# Minibinder design review: a Legionellaceae endospore appendages core domain-containing protein

The target is an endospore appendages core domain-containing protein from Legionellaceae.

Target sequence: MTKYIHLSIVLLIGFLCSQAHAQKTINLSPNETKLLANNTLWTINATCTIQGSKRSHGKIKISVLKNKGTINGKNLSTGHATTVTVKNNSSISVSAEAGTQINLINLGNEGLQAVCNT

Starting binder sequence: SDAEFEKMSSSAKRRRIRASVRQGERNADALSKGAAKAKSPEYKAHVIQQAYVFLQQQRALLKKAREEDDDEQINKIRSLMRRARRIIRKLQ

In silico complex, binder last:
């Protein structure tokens, strides 16, 4: 049985905003987990800019728990995950089909902020 | 964001608007498919809710298309809004 040290799950309701101007900020403490859900009937496309505290590379594990999407062009379906290495101002492209649930885990030792625009 | 959009050149704004209209067309198709499958009162209510969200998004996009005087996109957006309103009426 595998245990996680700082597992926090927060359900974030969709990226529901105007298509031209939606922005959402996601904060991830070290080892924090957040669940994101696309509760719309359509695909959400977002570009997320990562802000770190100072310097070194961070890591974010992105797992698809339901349905499917893409992360930086890589297709992921249910049960699959990818790890993205990030630094300050890194960009992550996300596409989440209707009903997709994604789990984010900050694997680094520093807090990260993702500023996502649809 | 609104700030980023307002800094763009007119040609860049028009390209962004056209891309957003194409996404709206795909979203309207998804609404239509959801409406066709809506059997339970709960799922019908969900589709209606999403149609209102869609209308709000199209209204914001319409404002930008009008500011750029892009008649073709204005007409497309208005057509998409009519589709969403028909879906709401059908499911109510």
């Amino acid at each position: 049985m595998t245990k996680y040290i700082h597992l926090s799950i927060v359900l974030l309701i969709g990226f529901l905003c105007s298509q031209a101007h939606a922005q959402k900020t996601i904060n991830l403490s070290p080892n924090e987990t957040k669940l994101l859900a696309n509760n719309t009937l359509w695909t959400i496309n977002a570009t997320c800019t990562i802000q770190g505290s100072k310097r070194s590379h961070g890591k974010i594990k992105i797992s698809v728990l339901k349905n499917k999407g893409t992360i930086n062009g890589k297709n992921l379906s249910t049960g699959h995950a990818t790890t993205v290495t990030v630094k300050n101002n890194s960009s992550i492209s996300v596409s989440a089909e209707a009903g997709t649930q994604i789990n984010l885990i900050n694997l680094g030792n520093e807090g990260l902020q993702a500023v996502c625009n649809t | 964001s609104d700030a980023e959009f307002e800094k763009m050149s007119s040609s860049a704004k028009r390209r962004r608007i056209r891309a957003s209209v194409r996404q709206g067309e795909r979203n309207a198709d998804a609404l239509s498919k959801g409406a066709a499958k809506a059997k339970s009162p709960e799922y019908k209510a969900h589709v209606i809710q999403q149609a209102y969200v869609f209308l709000q998004q199209q209204r914001a996009l319409l404002k930008k298309a009008r500011e750029e005087d892009d008649d073709e996109q204005i007409n497309k957006i208005r057509s998409l809004m009519r589709r969403a309103r028909r879906i709401i009426r059908k499911l109510q």

All structures and effects on binding described here are computed estimates, and none has been tested by experiment.

## 1. Gln56Ser

Gln56, on the binder's third helix, has no lasting contact with the target. When it comes to Gln56Ser, predicted binding stays about where it was. The serine grazes target Ser18 and Gln19, and binder His46 gains a hydrogen bond to the backbone of target Asn39. The long side chain appears dispensable here. The starting design remains the baseline.

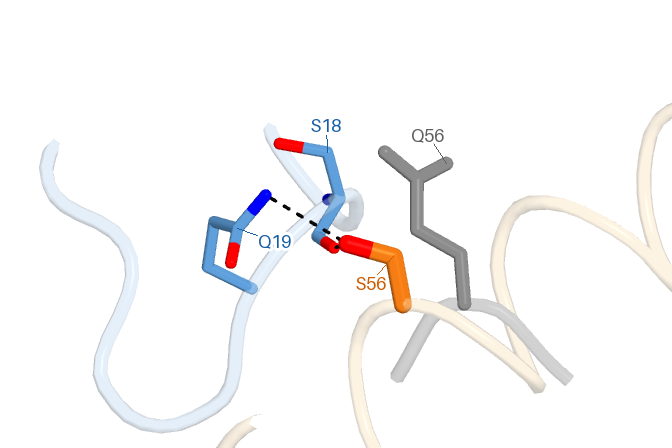
Gln56Ser beside target Ser18 and Gln19, with the old side chain in gray, the new one in orange and target residues in blue. Here and below, any dashes link polar atoms that lie close in one sampled model; a bond that most other predictions lack is treated as absent in the text.

## 2. Ala60Ser

Ala60, one turn further along helix 3, also lacks a consistent target contact. The model reports improved binding for Ala60Ser. The serine rests against target Gln19 and Ala20 and hydrogen-bonds to the Ala20 backbone. A hydroxyl probably suits this loop because it supplies a polar partner while adding little bulk. This design becomes the baseline.

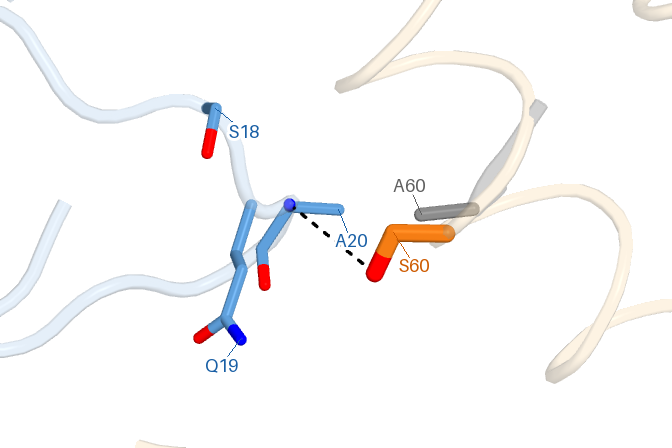
Ala60Ser with target Ser18, Gln19 and Ala20.

## 3. Ala30Phe/Gln57Asn

Ala30, on helix 2, lies against target Trp42, while Gln57, on helix 3, touches target Ser18 and hydrogen-bonds to the Cys17 backbone. With both substitutions, predicted binding worsens sharply. The model finds no reliable placement for the binder. Phenylalanine may crowd the tryptophan, and the shorter asparagine may fall short of the backbone, but the two effects cannot be separated. Neither substitution is kept.

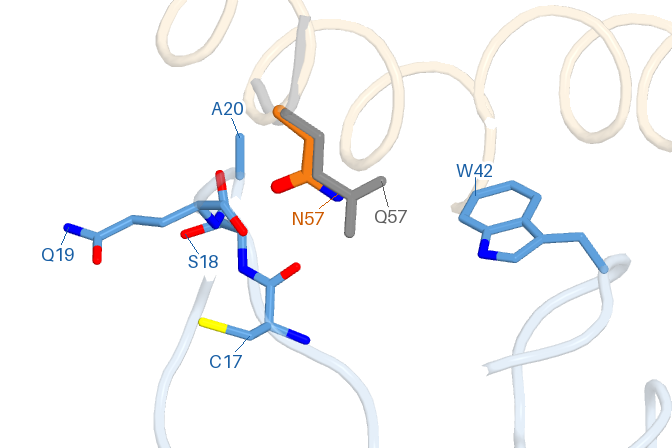
Gln57Asn, with the variant overlaid on the earlier design's binding position, near target Cys17, Ser18 and Trp42.

## 4. Arg16Gln

Binder Arg16, on helix 2, leans on target His21 and hydrogen-bonds to the backbone of Thr118. For Arg16Gln, the predicted direction of binding is downward. Glutamine only brushes His21 and loses the hydrogen bond, although binder Gln57 picks up contact with target Gln19. Arginine's reach, and perhaps its positive charge near the end of the target chain, probably matter. Arg16 stays.

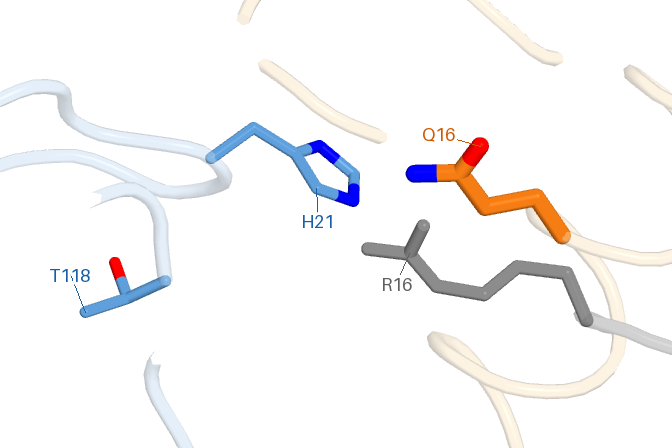
Arg16Gln with target His21 and Thr118.

## 5. Arg16Pro

Proline now replaces the same arginine that spans target His21 and Thr118. The binder bearing Arg16Pro is expected to bind less well than the baseline. Proline keeps no dependable contact with the target. It can also strain a helix, but the simpler explanation, shared with glutamine, is the loss of arginine's long hydrogen-bonding side chain. The baseline is unchanged.

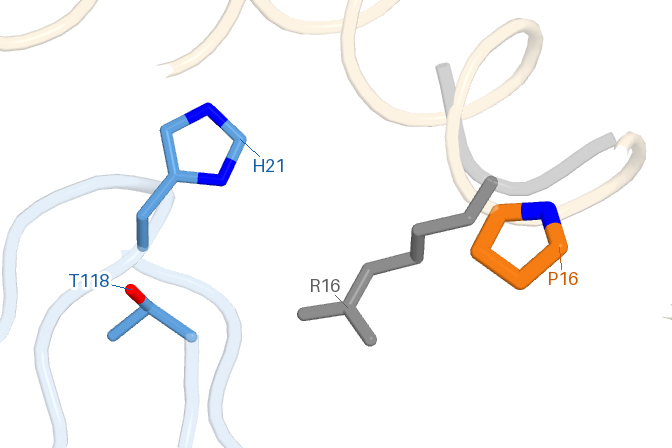
Arg16Pro with target His21 and Thr118.

## 6. Leu31Tyr

Leu31, on helix 2, is one of the binder residues surrounding target Trp42. With Leu31Tyr, predicted binding gets much worse. No trustworthy arrangement of the complex emerges, so there are no new contacts to interpret. A large, rigid ring with a polar tip may fit poorly beside the tryptophan or disturb the binder's own helix packing. Leu31 is retained.

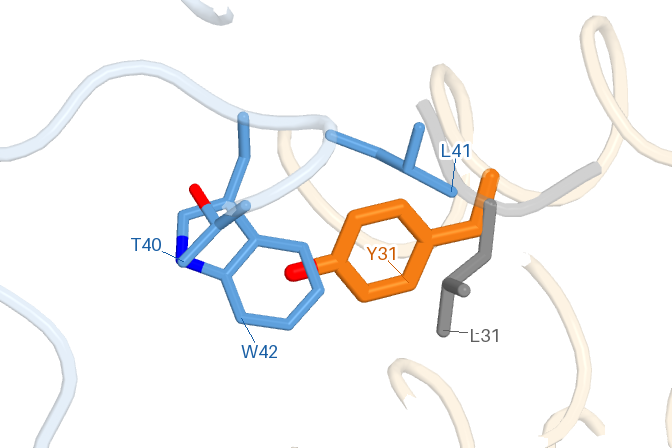
Leu31Tyr, with the variant overlaid on the earlier design's binding position, near target Thr40, Leu41 and Trp42.

## 7. Gln57Trp

Binder Gln57 sits against target Ser18 and hydrogen-bonds to the Cys17 backbone. Model output for Gln57Trp shows severely impaired binding. The binder's location on the target becomes uncertain. A bulky indole is unlikely to reproduce the reach and hydrogen-bond geometry of glutamine's slender amide, a limitation that could also apply to asparagine in design 3. The baseline keeps Gln57.

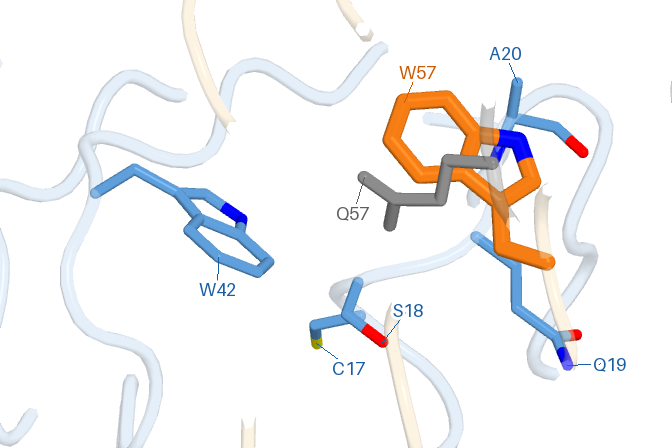
Gln57Trp with target Cys17, Ser18, Gln19, Ala20 and Trp42.

## 8. Ser60Leu

Binder Ser60 contacts target Gln19 and Ala20 and hydrogen-bonds to the latter's backbone. The computed consequence of Ser60Leu is that binding worsens. Leucine still touches Ala20, but the Gln19 contact and the hydrogen bond disappear. Together with design 2, this suggests that the site rewards a small hydroxyl more than added hydrophobic surface. Ser60 stays.

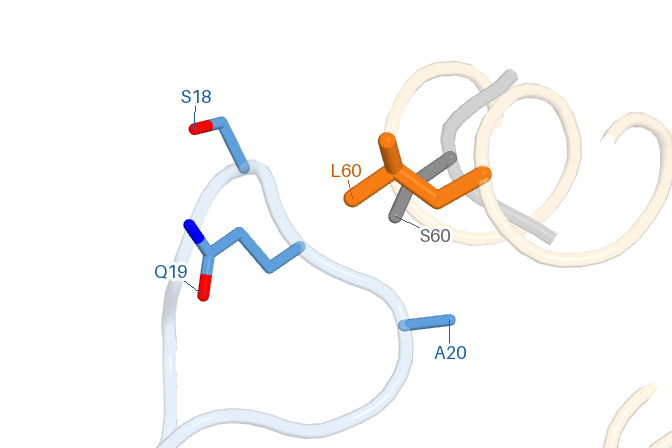
Ser60Leu with target Ser18, Gln19 and Ala20.

## 9. Tyr43Arg

Tyr43, early in helix 3, makes only glancing contact with target Leu41. For Tyr43Arg, predicted binding moves downward. Arginine finds no regular partner on the target, and binder Ser60 loses its packing against target Ala20. A charged group is a poor match for leucine, but so marginal a contact does not fully explain the result. The substitution is dropped.

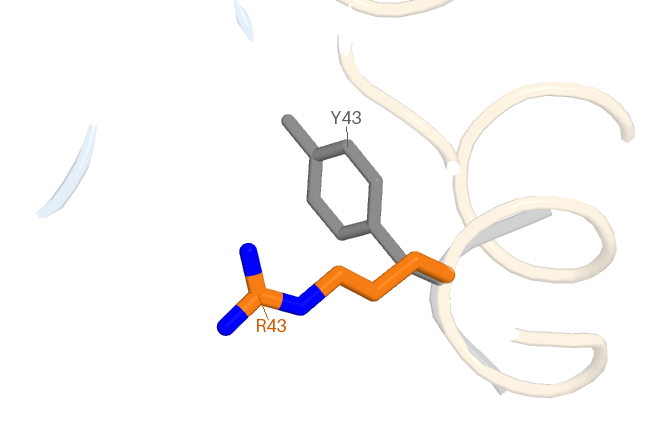
Tyr43Arg, with the old binder overlaid on the new binding position and no target residue close enough to be drawn.

## 10. Gln50Met

Gln50, on helix 3, lies along the target loop formed by Thr40, Leu41 and Trp42. The binder bearing Gln50Met is predicted to bind about as well as the baseline. Methionine touches the same residues. The two side chains are similar in length and flexibility, so they probably fill the space alike, with no evident benefit from greater hydrophobicity. The baseline stands.

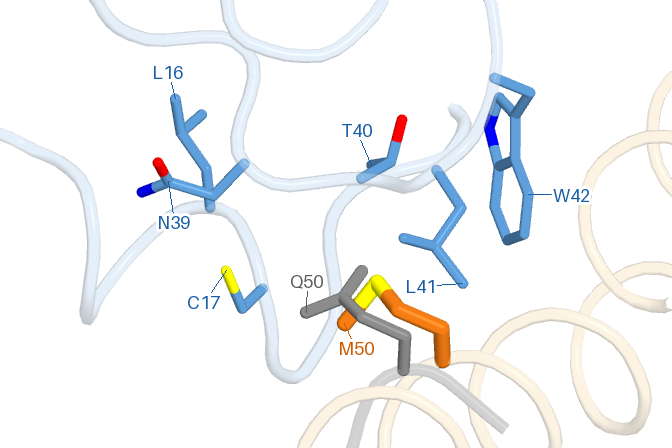
Gln50Met with target Thr40, Leu41, Trp42 and nearby residues.

## 11. Val53Leu

Val53, in the middle of helix 3, contacts target Leu16 and Trp42. When it comes to Val53Leu, predicted binding gets better. Leucine preserves those contacts and also reaches target Ser18. Its extra length probably fills the space between the two target loops more completely, and leucine generally suits a helix better than valine. The new baseline carries Ala60Ser/Val53Leu.

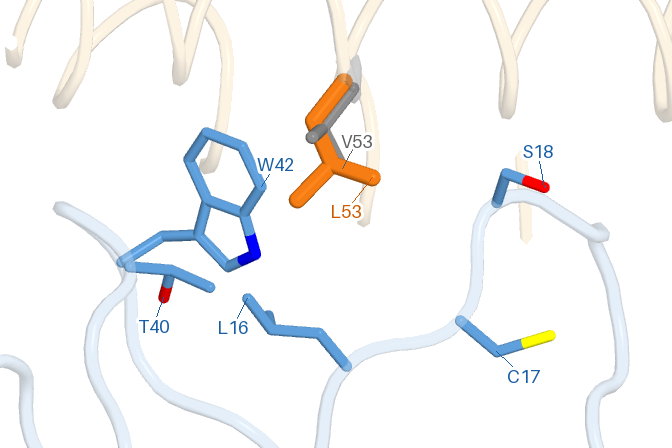
Val53Leu with target Leu16, Ser18, Trp42 and nearby residues.

## 12. Gln56Phe

In the current baseline, binder Gln56 rests against target Ser18. The model reports greatly impaired binding for Gln56Phe. Phenylalanine makes no sustained target contact. The binder's N-terminal contacts also go: Ser1 loses its contact with target Gln23 and its backbone hydrogen bond to Asn117, and Phe5 leaves target His21. Since serine is tolerated at position 56, the likely problem is the large nonpolar ring, which may alter how the binder sits. Gln56 is retained.

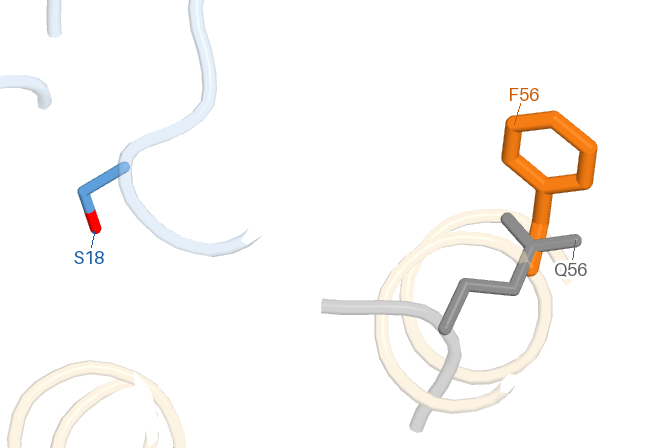
Gln56Phe beside target Ser18.

## 13. Ala30Gly/Ser40Thr

Binder Ala30 touches target Trp42, whereas binder Ser40, in a loop, has no persistent target contact. With this pair, computed binding worsens. Gly30 loses Trp42 and only skims target Leu41, the new threonine stays clear of the target, and the N-terminal contacts disappear. Removing alanine's methyl group could loosen both the interface and helix 2, although a contribution from Ser40Thr cannot be excluded. Neither is carried forward.

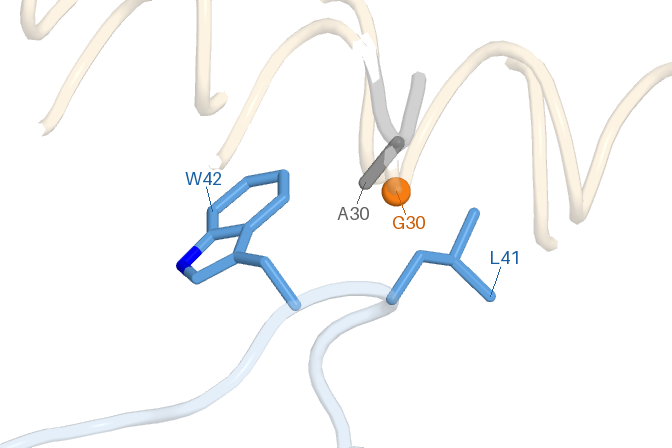
Ala30Gly with target Leu41 and Trp42.

## 14. Gln57Val/Ser60Asn

Binder Gln57 hydrogen-bonds to the backbone at target Cys17 and Ser18, and Ser60 does so to target Gln19 and the Ala20 backbone. For this pair, predicted binding falls steeply. Val57 touches Ser18 without the hydrogen bonds, and Asn60 has no stable contact. Binder Ser1 also loses its bond to target Asn117, and Leu53 leaves target Leu16. The loss of polar attachment along this loop is a plausible cause, though neither substitution is isolated. The baseline is unchanged.

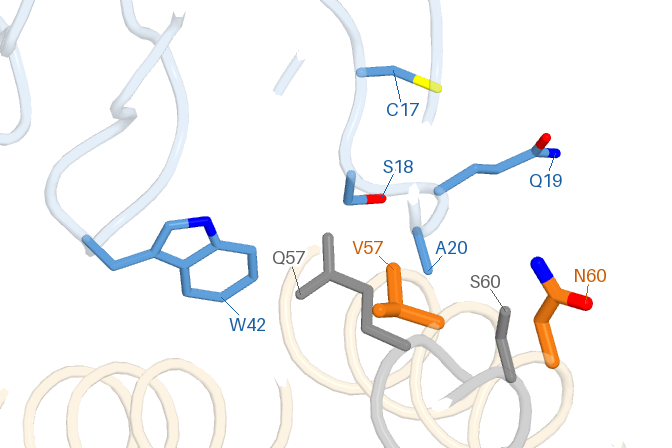
Gln57Val/Ser60Asn with target Cys17, Ser18, Gln19, Ala20 and Trp42.

## 15. His46Phe/Gln50Asn

On helix 3, His46 lightly brushes target Asn39 and Leu41, while Gln50 lies against Thr40, Leu41 and Trp42. The binder bearing both substitutions is expected to bind better than the baseline. Phe46 settles onto Asn39 and Leu41, and Asn50 keeps glutamine's contacts while adding a hydrogen bond to the Leu41 backbone. A hydrogen bond from binder Gln23 to target Asn45 is lost. Fuller nonpolar packing and a well-placed shorter amide may each help, but neither can be credited alone. Both join the baseline.

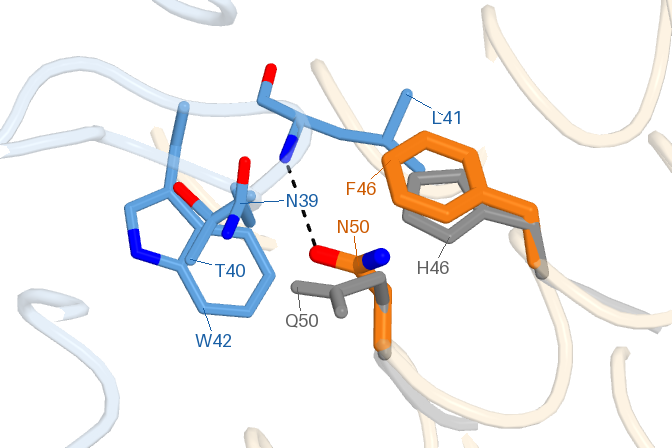
His46Phe/Gln50Asn with target Asn39, Thr40, Leu41 and Trp42.

## 16. Val47Ile

Val47, on helix 3, sits against target Leu41. With Val47Ile, predicted binding gets much worse. Isoleucine still touches Leu41, but the binder shifts on the target, gaining contact between Leu31 and target Trp42 while losing the N-terminal contacts. The fit here may be tight enough that an extra carbon displaces the binder. Val47 stays.

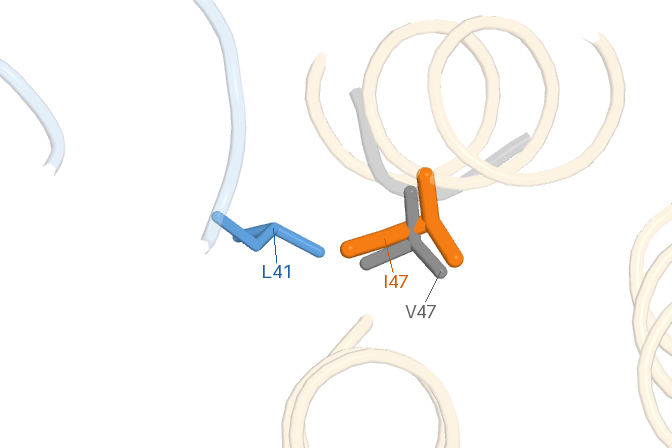
Val47Ile beside target Leu41.

## 17. Glu4Arg/Asn27Gln

Glu4, on helix 1, grazes target Gln23 and Asn117, and Asn27, on helix 2, lies against target Trp42. Model output for the pair shows strongly impaired binding. Arg4 has no lasting contact, while Gln27 remains on Trp42. Binder Ala30 and Leu31 gain contact with target Leu41 and Trp42, respectively, but the N-terminal contacts are lost. Either the charge reversal or the longer amide could be repositioning the binder. Both are discarded.

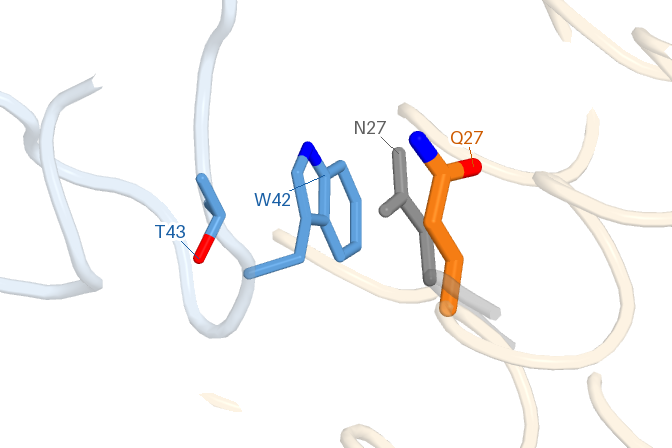
Asn27Gln with target Trp42 and Thr43.

## 18. Gln56Glu

Glutamate replaces binder Gln56, which touches target Ser18. The computed consequence of Gln56Glu is that binding holds at about the same level. Glutamate has nearly the same shape and keeps the contact. Across the variants tried, this position seems to accept polar side chains, charged or neutral, far more readily than a nonpolar ring. The baseline keeps glutamine.

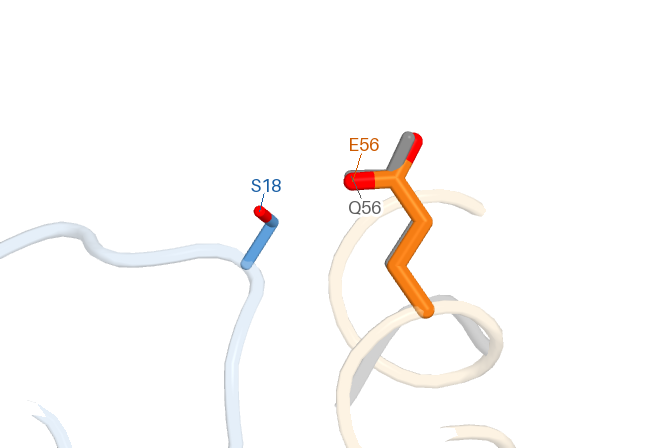
Gln56Glu beside target Ser18.

## 19. Gln23Asp

Binder Gln23, on helix 2, makes faint contact with target Thr43 and Asn45. For Gln23Asp, the predicted direction of binding is downward. Aspartate has no consistent target contact, and the N-terminal contacts are lost again. Its shorter reach, negative charge or weaker helix preference could contribute, but the faint local contacts do not settle the cause. Gln23 is retained.

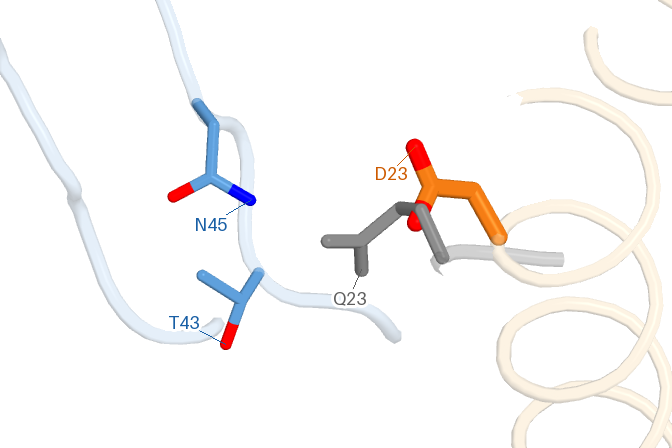
Binder Gln23Asp with target Thr43 and Asn45.

## The final design

The best design overall is design 15, which carries His46Phe/Gln50Asn/Val53Leu/Ala60Ser, all on helix 3. It is predicted to bind far better than the starting design, and its interface is modeled with confidence.

Final binder sequence: SDAEFEKMSSSAKRRRIRASVRQGERNADALSKGAAKAKSPEYKAFVIQNAYLFLQQQRSLLKKAREEDDDEQINKIRSLMRRARRIIRKLQ

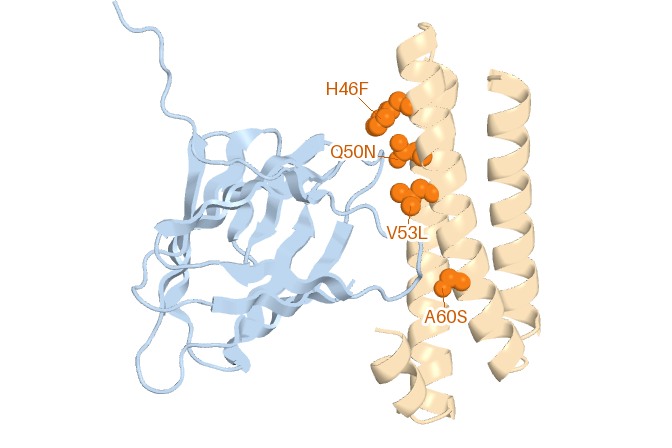
The whole final complex, with the target in pale blue, the binder in pale orange and the side chains that differ from the start as orange spheres.

## What this target wants from a binder

At the target loop from Asn39 to Trp42, the predictions favor closely fitted, largely nonpolar packing. Binder Asn27, Ala30, Asn50, Leu53 and Phe54 surround Trp42, while Phe46 and Val47 cover Leu41. Leucine is preferred to valine at position 53, and Phe46 is favored together with Asn50, which hydrogen-bonds to the target backbone. Added bulk is otherwise risky: Val47Ile and Leu31Tyr each bring a large predicted loss. Alanine is the safest choice at position 30, although its replacements appear only in pairs.

Along target Cys17 to His21, the predictions favor polar side chains of the appropriate length: glutamine at binder position 57 and a small hydroxyl at 60, with Leu61 against target Ala20 and Lys64 hydrogen-bonding to the Ala20 backbone and His21. Position 56 tolerates serine, glutamine or glutamate. Large hydrophobic side chains at 56, 57 and 60 are disfavored.

Target His21 also meets binder Phe5, Arg16 and Ser20, and arginine is preferred to both alternatives tried at position 16. Binder Ser1 reaches target His21, Gln23 and Asn117. The N-terminal contacts vanish in several designs with weaker predicted binding, often after distant substitutions, so they may be a sign of how well the whole binder is seated. The predictions favor preserving them, keeping the peripheral binder residues Gln23 and Tyr43, and making small adjustments that let the binder engage both target loops at once.